# Nanobody variants against ribosomal protein uL16

A proline sat at the centre of this site on large ribosomal subunit protein uL16, in a short loop with acidic residues nearby. The binder was a 114-residue nanobody, edited by a script that always worked from the best design so far. All structures and outcomes here were computed, and none was checked by experiment.

Target sequence: MLMPKRVKYRKTQRGRMKGNSGRGTDVSFGSFGLKAIEPAWITSRQIEAARVAMTRFMKRDGKIWIRIFPDKPVTKKPAETRMGSGKGSPEFWVAVVKPGRIMFEADGVPKEVATEAFRLAAKKLPIKTRFIVRPDYED

Starting nanobody: QVQLVESGGGLVQAGGSLRLSCAASGSLSGVIYRGWYRQAPGKQRELVAAISSSGGTYYADSVKGRFTLSRDNAKNTVYLQMNSLKPEDTAVYYCNVNMTRQYWGQGTQVTVSS

Here is the predicted structure of the unmutated complex.
């Protein structure tokens, strides 16, 4: 069985309209955020890798929020190995992310520290991202 | 609201040491972090060292192992001990406090001669 055929992961599937995220587009918990600028399915493993990268860099300083949740199960069994109408068990879980979604937030560290932590986190993610500063942050 | 006064800068030979002080007046209730930035002529201001409210420290890679940030709560003062100074450490050093906004001192010159 092929991976999910949800239309929203292809450009044509994203509605070709103003297909930005309707939720979680602003920094709400901290001063800094990491925003998606491409649509994707982000696996729980990728989220954890990004979290670990930020935590290692920031150590016990500051605070990190994860704003996305891998709540969508994905199965991967080939059709010819699956008899009848049964479905395979979930192989992994993904968060569905649209452009504009804040995926991670940080606070309690200098802007320069958060910037580097997010750069390291972004290397673990399958999409282009943007560093965002809360609009009322005074620099 | 908050005023920051740096001191301890000056001229020192390469390999020498200086200790910068930053005394704060006013309330530091709600401080997120305090630290030091520096700006050399023709360059952008860069973070040197910071200490968070939880006590964790950050140092720029260029100063790790040579500089140490510390606090004296009784004097409301932070210190930057700078050891093994190099000519490339020459800059104006600014004290910084982050609360709901950032507060900056006026700067103290550090010059390291070869």
């Amino acid at each position: 069985m092929l991976m999910p055929k949800r239309v929203k992961y292809r450009k044509t599937q994203r509605g070709r309209m103003k297909g930005n995220s309707g939720r979680g587009t602003d920094v709400s918990f901290g001063s800094f955020g990491l925003k998606a600028i491409e649509p994707a399915w982000i696996t729980s493993r990728q989220i954890e890798a990004a979290r670990v990268a930020m935590t290692r860099f920031m150590k016990r300083d500051g605070k990190i929020w994860i704003r996305i949740f891998p709540d969508k199960p994905v199965t991967k069994k080939p059709a010819e190995t699956r008899m009848g109408s049964g479905k395979g068990s979930p192989e992994f879980w993904v968060a569905v992310v649209k452009p504009g979604r804040i995926m991670f937030e940080a606070d309690g560290v200098p802007k320069e520290v958060a910037t580097e932590a997010f750069r390291l986190a972004a290397k673990k993610l399958p999409i282009k991202t943007r560093f965002i500063v809360r609009p009322d942050y005074e620099d | 609201q908050v005023q920051l006064v740096e001191s301890g800068g000056g001229l020192v030979q390469a390999g020498g040491s200086l200790r910068l002080s930053c005394a704060a007046s006013g309330s530091l209730s709600g401080v997120i972090y305090r630290g030091w930035y520096r700006q050399a002529p023709g360059k952008q201001r860069e973070l040197v060292a910071a200490i968070s409210s939880s006590g964790g420290t950050y140092y720029a890679d260029s100063v790790k192992g040579r500089f140490t940030l510390s606090r004296d709560n009784a004097k409301n003062t932070v210190y930057l001990q700078m050891n093994s100074l190099k000519p490339e450490d020459t800059a104006v050093y600014y004290c910084n406090v982050n609360m709901t906004r950032q507060y900056w001192g006026q700067g103290t010159q550090v010059t390291v001669s070869s």

Numbering runs sequentially along each chain and follows no antibody scheme. Edits always refer to the nanobody.

## 1. Y33→E + A50→G

Y33 in CDR1 lay against the target's V109 and P110, and A50 in CDR2 also touched that proline. The variant scored below the starting design, and its pose could not be predicted with confidence. Putting a charge on this nonpolar patch or removing alanine's methyl group could each have been responsible.

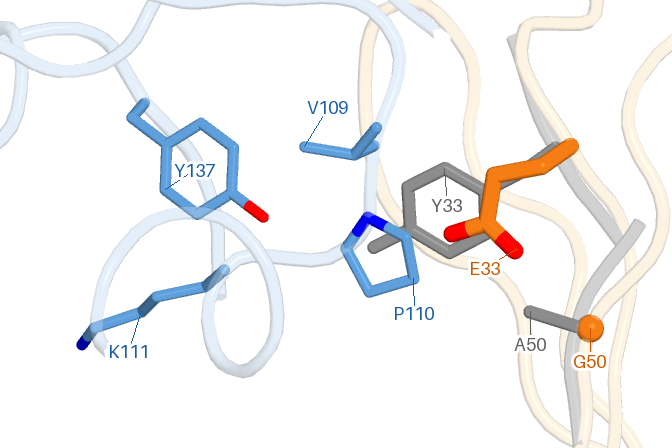
Y33→E + A50→G overlaid on the starting pose near target V109 and P110, with old side chains gray, new ones orange and target residues blue. Each close-up shows one of several predicted models, with close polar atoms joined by dashes; the description keeps to bonds found in a majority of the models.

## 2. Y33→M

Methionine alone replaced the ring that covered target V109 and P110. This edit was predicted to destabilize the complex and left the binding mode uncertain. A flexible hydrophobic chain was apparently a poor substitute for a flat aromatic face, which stacks well on proline.

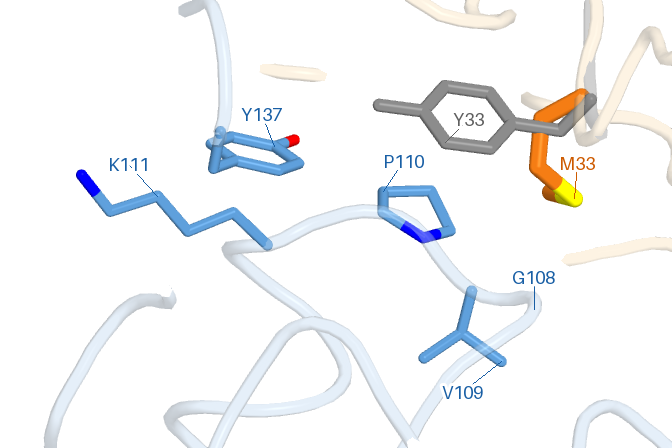
Y33→M overlaid on the starting pose beside target V109 and P110.

## 3. Y33→D

The same tyrosine over target V109 and P110 became aspartate. The variant came out behind in the prediction, again without a reliable pose. A short, charged side chain probably could not cover the patch and would be costly to bury there.

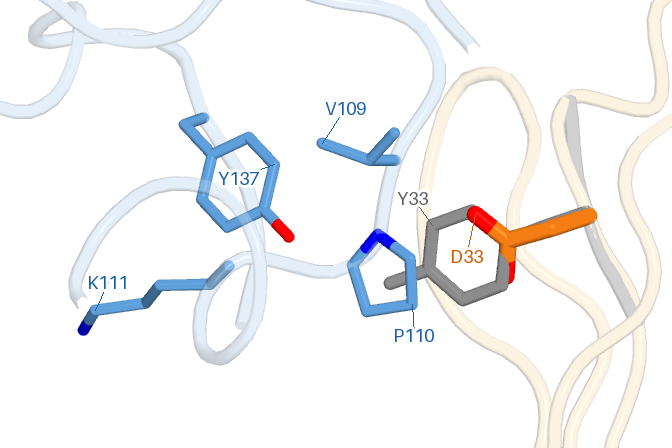
Y33→D overlaid on the starting pose, with target V109, P110 and Y137.

## 4. G56→R

G56 in CDR2 only grazed the target's D61. With arginine there, the design scored below the start and had no dependable placement. Although D61 offered an opposite charge, target K59 and R60 lay close by, and the nanobody's turn may also have needed glycine's backbone freedom.

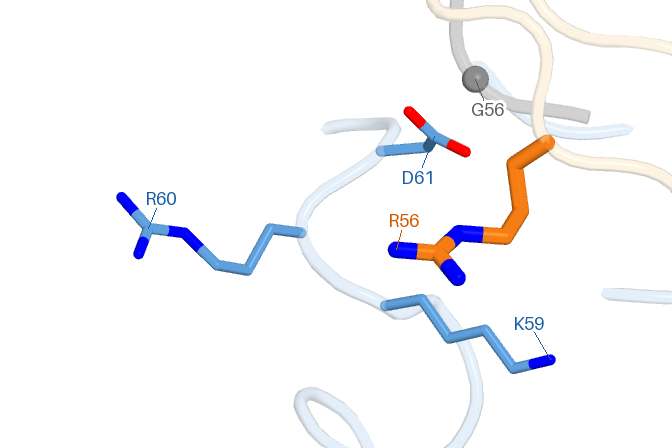
G56→R near target K59, R60 and D61.

## 5. S54→L + Y58→R

In CDR2, S54 hydrogen-bonded to target D61 and Y58 rested on target V113. The prediction put this pair behind the starting design and settled on no clear pose. Leucine cannot replace serine's hydrogen bond, a plausible cost, but the two edits were not separated.

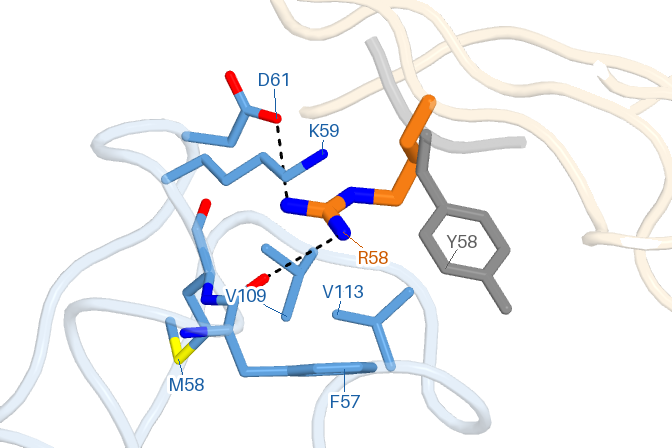
Y58→R among target M58, K59, D61 and V113.

## 6. I32→K

I32 in CDR1 packed against the target's G108. Lysine was predicted to stabilize the complex greatly, and this variant became the best design so far. K32 lay along target D107 and formed a salt bridge with it. The likely advantage was that lysine kept a hydrocarbon stretch for packing while reaching a charge that isoleucine could not pair with.

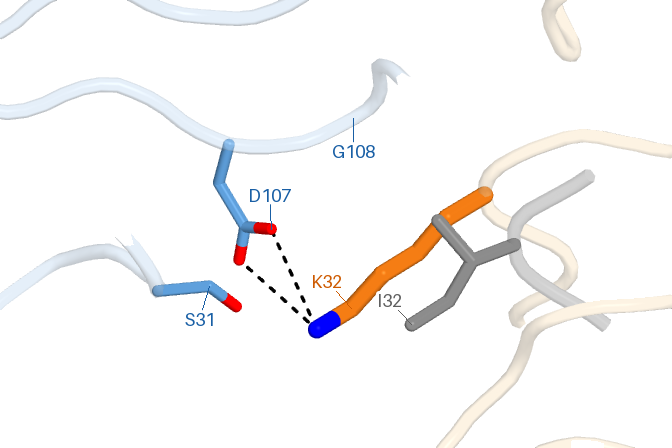
I32→K beside target D107 and G108.

## 7. S52→K + N98→W

In the K32 design, S52 in CDR2 just brushed target D61 and G108, while N98 in CDR3 made only slight contact with target Y137. The variant scored far below the best design so far, and no trustworthy pose emerged. Both replacements were much larger, so either may have crowded the interface.

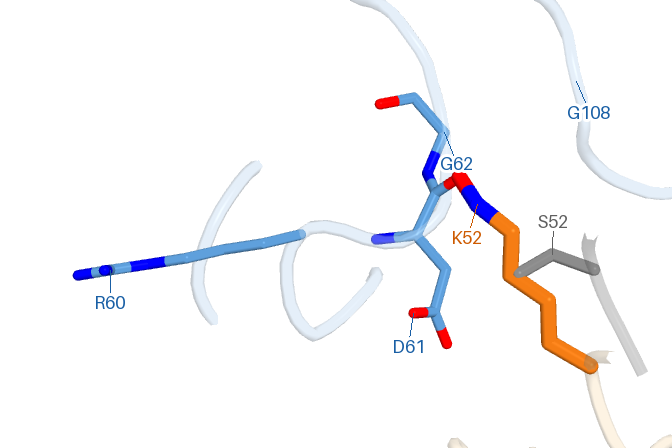
S52→K near target R60, D61 and G108.

## 8. Y33→F + S52→T

Y33 still covered target V109 and P110, and S52 was still only loosely in touch with target D61 and G108. This pair came out ahead in the prediction and was carried forward.

F33 kept the ring's packing, suggesting that the hydroxyl was dispensable. T52 hydrogen-bonded to target D61 and packed against it, perhaps because its branched side chain held the hydroxyl in place. Elsewhere, the nanobody's framework Y37 lost its hydrogen bond to target E112. The gain could not be assigned to either edit alone.

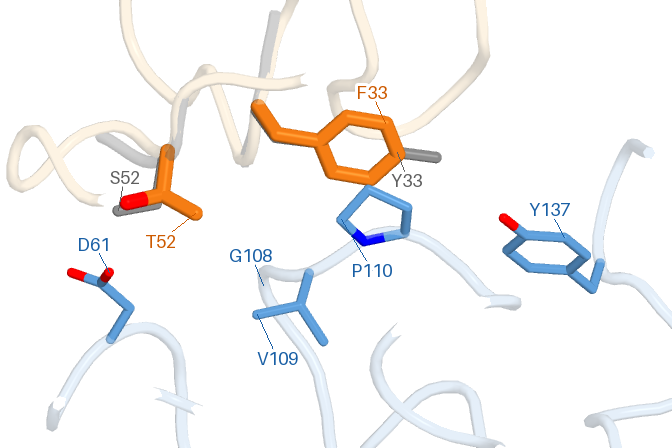
Y33→F + S52→T with target D61, V109 and P110.

## 9. G56→K + Y58→R

The backbone of G56 now hydrogen-bonded to target D61. Y58 bonded to the backbone of target M58 and packed on that residue, V109 and V113. Together the edits were predicted to destabilize the complex.

K56 bonded to the target's K59 backbone and leaned on D61, but the backbone bond made by glycine was gone. R58 reached the backbone of target F57 and M58, though it also came close to the positive K59. The lost bond or the gathering of like charges may have outweighed the new contacts.

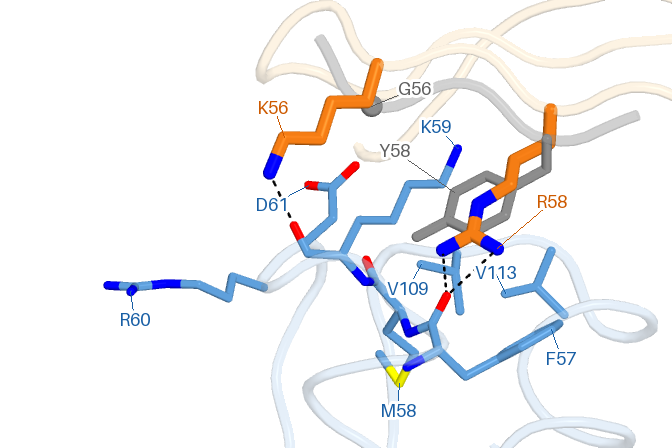
G56→K + Y58→R around target M58, K59 and D61.

## 10. Y58→L

Leucine took the place of the tyrosine that bonded to the target's M58 backbone and packed across M58, V109 and V113. The variant scored below the best design so far. L58 retained only the V113 contact, suggesting that this position benefited from a long reach and a hydrogen-bond donor.

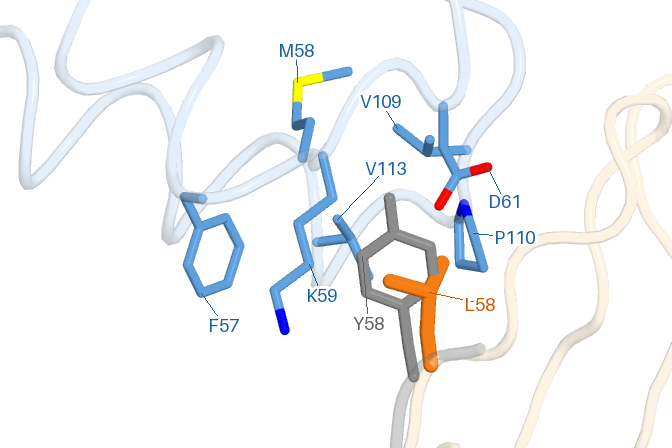
Y58→L facing target M58, V109 and V113.

## 11. A50→P + R101→L

A50 sat against target P110, and R101 in CDR3 was by now only skimming target E138. The pair fell far behind in the prediction. P50 still packed on the target's proline and L101 still skimmed E138, so the contacts did not explain the drop. Proline may have strained the nanobody's backbone, or losing a positive charge near the target's acidic tail may have mattered.

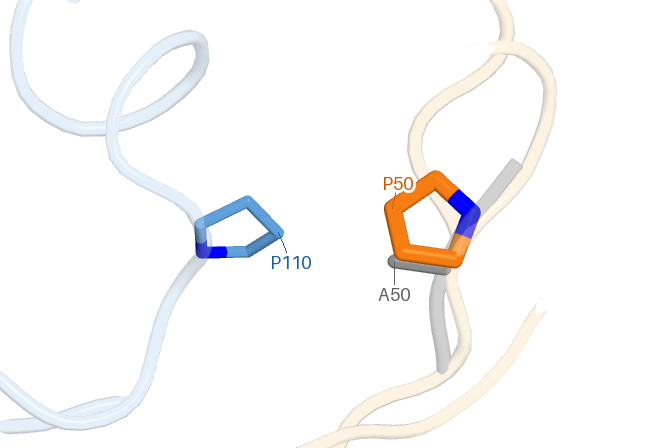
A50→P next to target P110.

## 12. K32→I + T52→S + S54→E + Q102→N

K32 formed the salt bridge to target D107, T52 and S54 hydrogen-bonded to target D61, and Q102 in CDR3 bonded to the target's E138 backbone. This combination was predicted to destabilize the complex severely.

I32 touched only target G108, and neither S52 nor E54 held D61. N102 kept the backbone bond and added packing on target D139, while the nanobody's Y37 regained its bond to E112. Losing the salt bridge probably hurt, given variant 6, and placing glutamate beside D61 may have added repulsion.

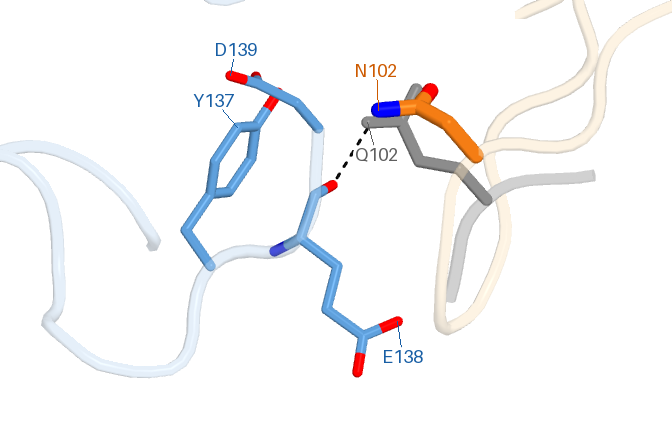
Q102→N along target Y137, E138 and D139.

## 13. Y58→I + Q102→Y

Y58 spanned target M58, V109 and V113 and bonded to the M58 backbone, while Q102 bonded to the backbone of target E138. The resulting design scored below the best so far. Like leucine before it, I58 reached only V113. Y102 hydrogen-bonded to target Y137 and packed on Y137 and E138, which apparently did not make up for the losses.

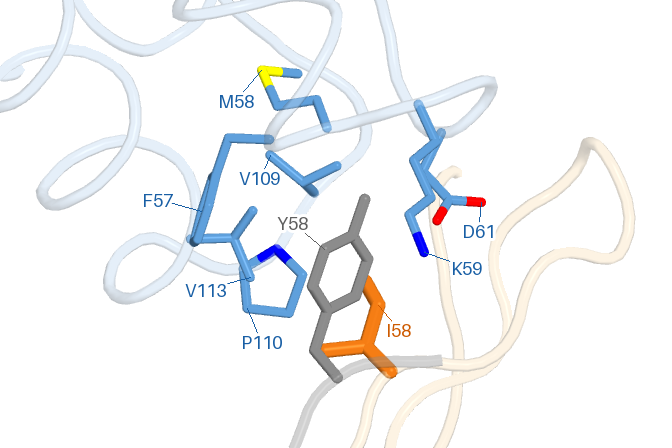
Y58→I opposite target M58, V109 and V113.

## 14. N98→T + Q102→M

N98 lightly touched target Y137, and Q102 held its bond to the target's E138 backbone. The prediction was essentially unchanged, and the edits were not kept. T98 made no lasting contact, and M102 only brushed target Y137 and E138. This suggested that glutamine's hydrogen bond contributed little.

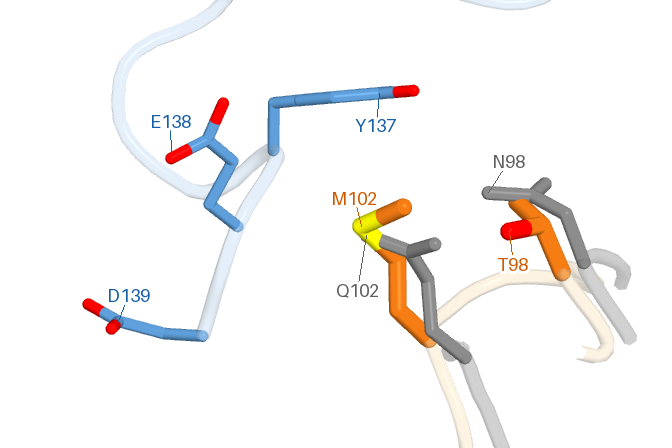
N98→T + Q102→M near target Y137 and E138.

## 15. R34→M + Y58→R + T100→R + Q102→L

Neither R34 in CDR1 nor T100 in CDR3 touched the target consistently. Y58 bonded to the target's M58 backbone and packed on M58, V109 and V113, and Q102 bonded to the E138 backbone. The variant scored above the best design so far and replaced it.

M34 made no steady contact either. R58 bonded to the backbone of target F57 and M58, kept the V113 packing and formed a salt bridge with D61. R100 made a backbone hydrogen bond to target R134, while L102 paired backbone to backbone with target Y137 and packed on Y137 and E138. In the nanobody's framework, Y37 bonded to and packed on target E112, and W104 gained a bond to target E138.

No single edit could take the credit. R58 had also appeared in variants 5 and 9, which both scored lower, so its value may have depended on keeping S54 and G56 beside it.

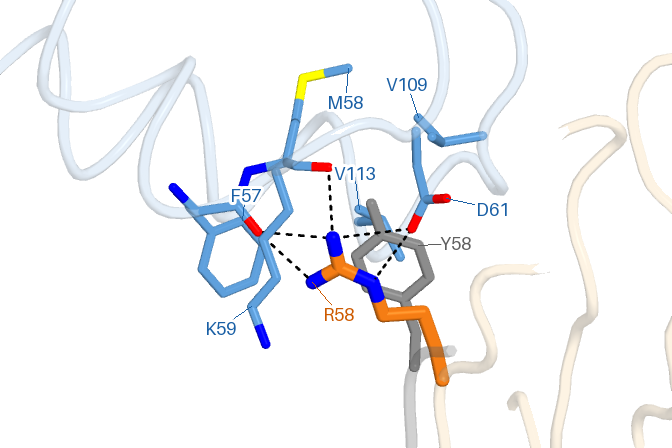
Y58→R with target F57, M58, D61 and V113.

## 16. A50→F + G56→K + N98→F + L102→W

A50 packed on target P110, G56 and N98 grazed target D61 and Y137 respectively, and L102 lay along target Y137 and E138. The prediction placed this variant far behind and offered no convincing pose. Every replacement added bulk, making crowding a likely cause, though its location was unclear.

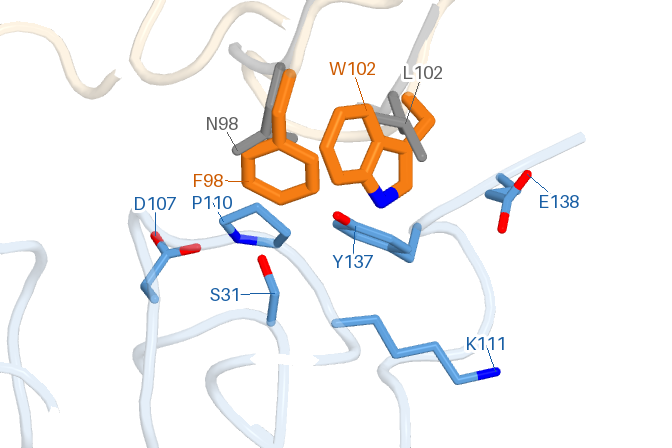
N98→F + L102→W overlaid on the earlier pose, near target P110, Y137 and E138.

## 17. K32→N + F33→Y

K32 packed on target D107 and G108 and formed a salt bridge with D107, while F33 covered target V109 and P110. The variant scored far below the best design so far.

N32 touched only G108. Y33 kept the packing and added a hydrogen bond to target Y137, but the nanobody's W104 lost its bond to E138. In line with variants 6 and 12, the missing salt bridge was the likeliest cause, although the tyrosine may have contributed.

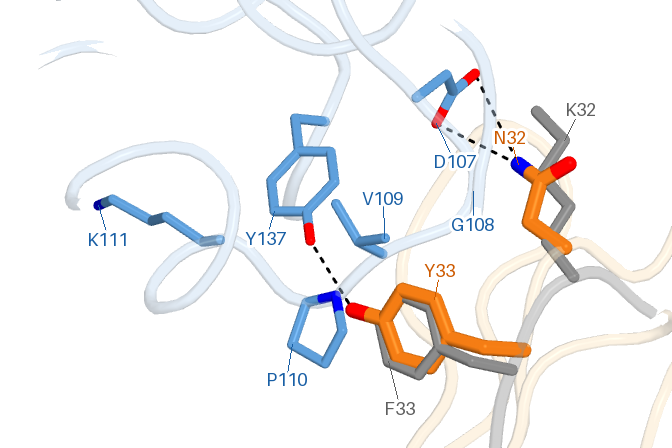
K32→N + F33→Y beside target D107, P110 and Y137.

## The final design and what the site favored

Variant 15 was the best overall, scoring far above the start with a confidently predicted interface. It carried I32→K + Y33→F + R34→M + S52→T + Y58→R + T100→R + Q102→L.

Final nanobody: QVQLVESGGGLVQAGGSLRLSCAASGSLSGVKFMGWYRQAPGKQRELVAAITSSGGTRYADSVKGRFTLSRDNAKNTVYLQMNSLKPEDTAVYYCNVNMRRLYWGQGTQVTVSS

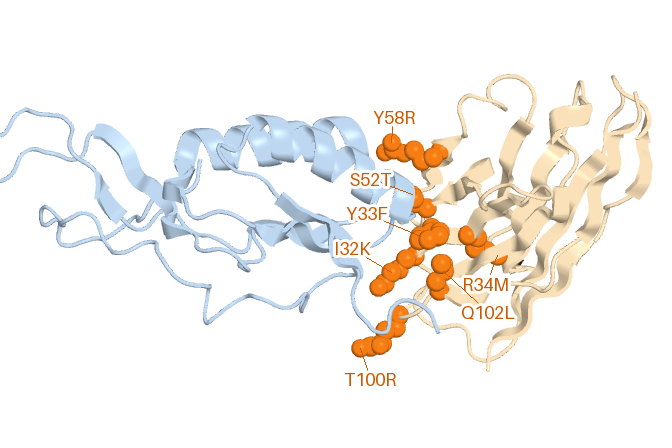
The final complex, with the target pale blue, the nanobody pale orange and side chains that differ from the start as orange spheres.

The predictions most clearly favored lysine at nanobody position 32, paired with target D107, and an aromatic ring at 33 over target V109 and P110. The nanobody's A50 and L47 completed the packing around that proline, and its Y37 bonded to target E112.

Around target D61, the favored designs had small hydroxyl side chains at nanobody positions 52 and 54, with glycine at 56. Position 58 suited a long hydrogen-bond donor able to reach the target's M58 backbone: tyrosine or, in some combinations, arginine. At the target's acidic tail, the final CDR3 used backbone hydrogen bonds, packing by L102 and a salt bridge from R101 to target D139, though none was tested in isolation.

The predictions argued against removing the charge at nanobody position 32, losing the ring at 33, placing a long basic residue at 56, or using leucine or isoleucine at 58. Large side chains at 50, 52, 54 or 98 also looked risky, but were only tried alongside other edits.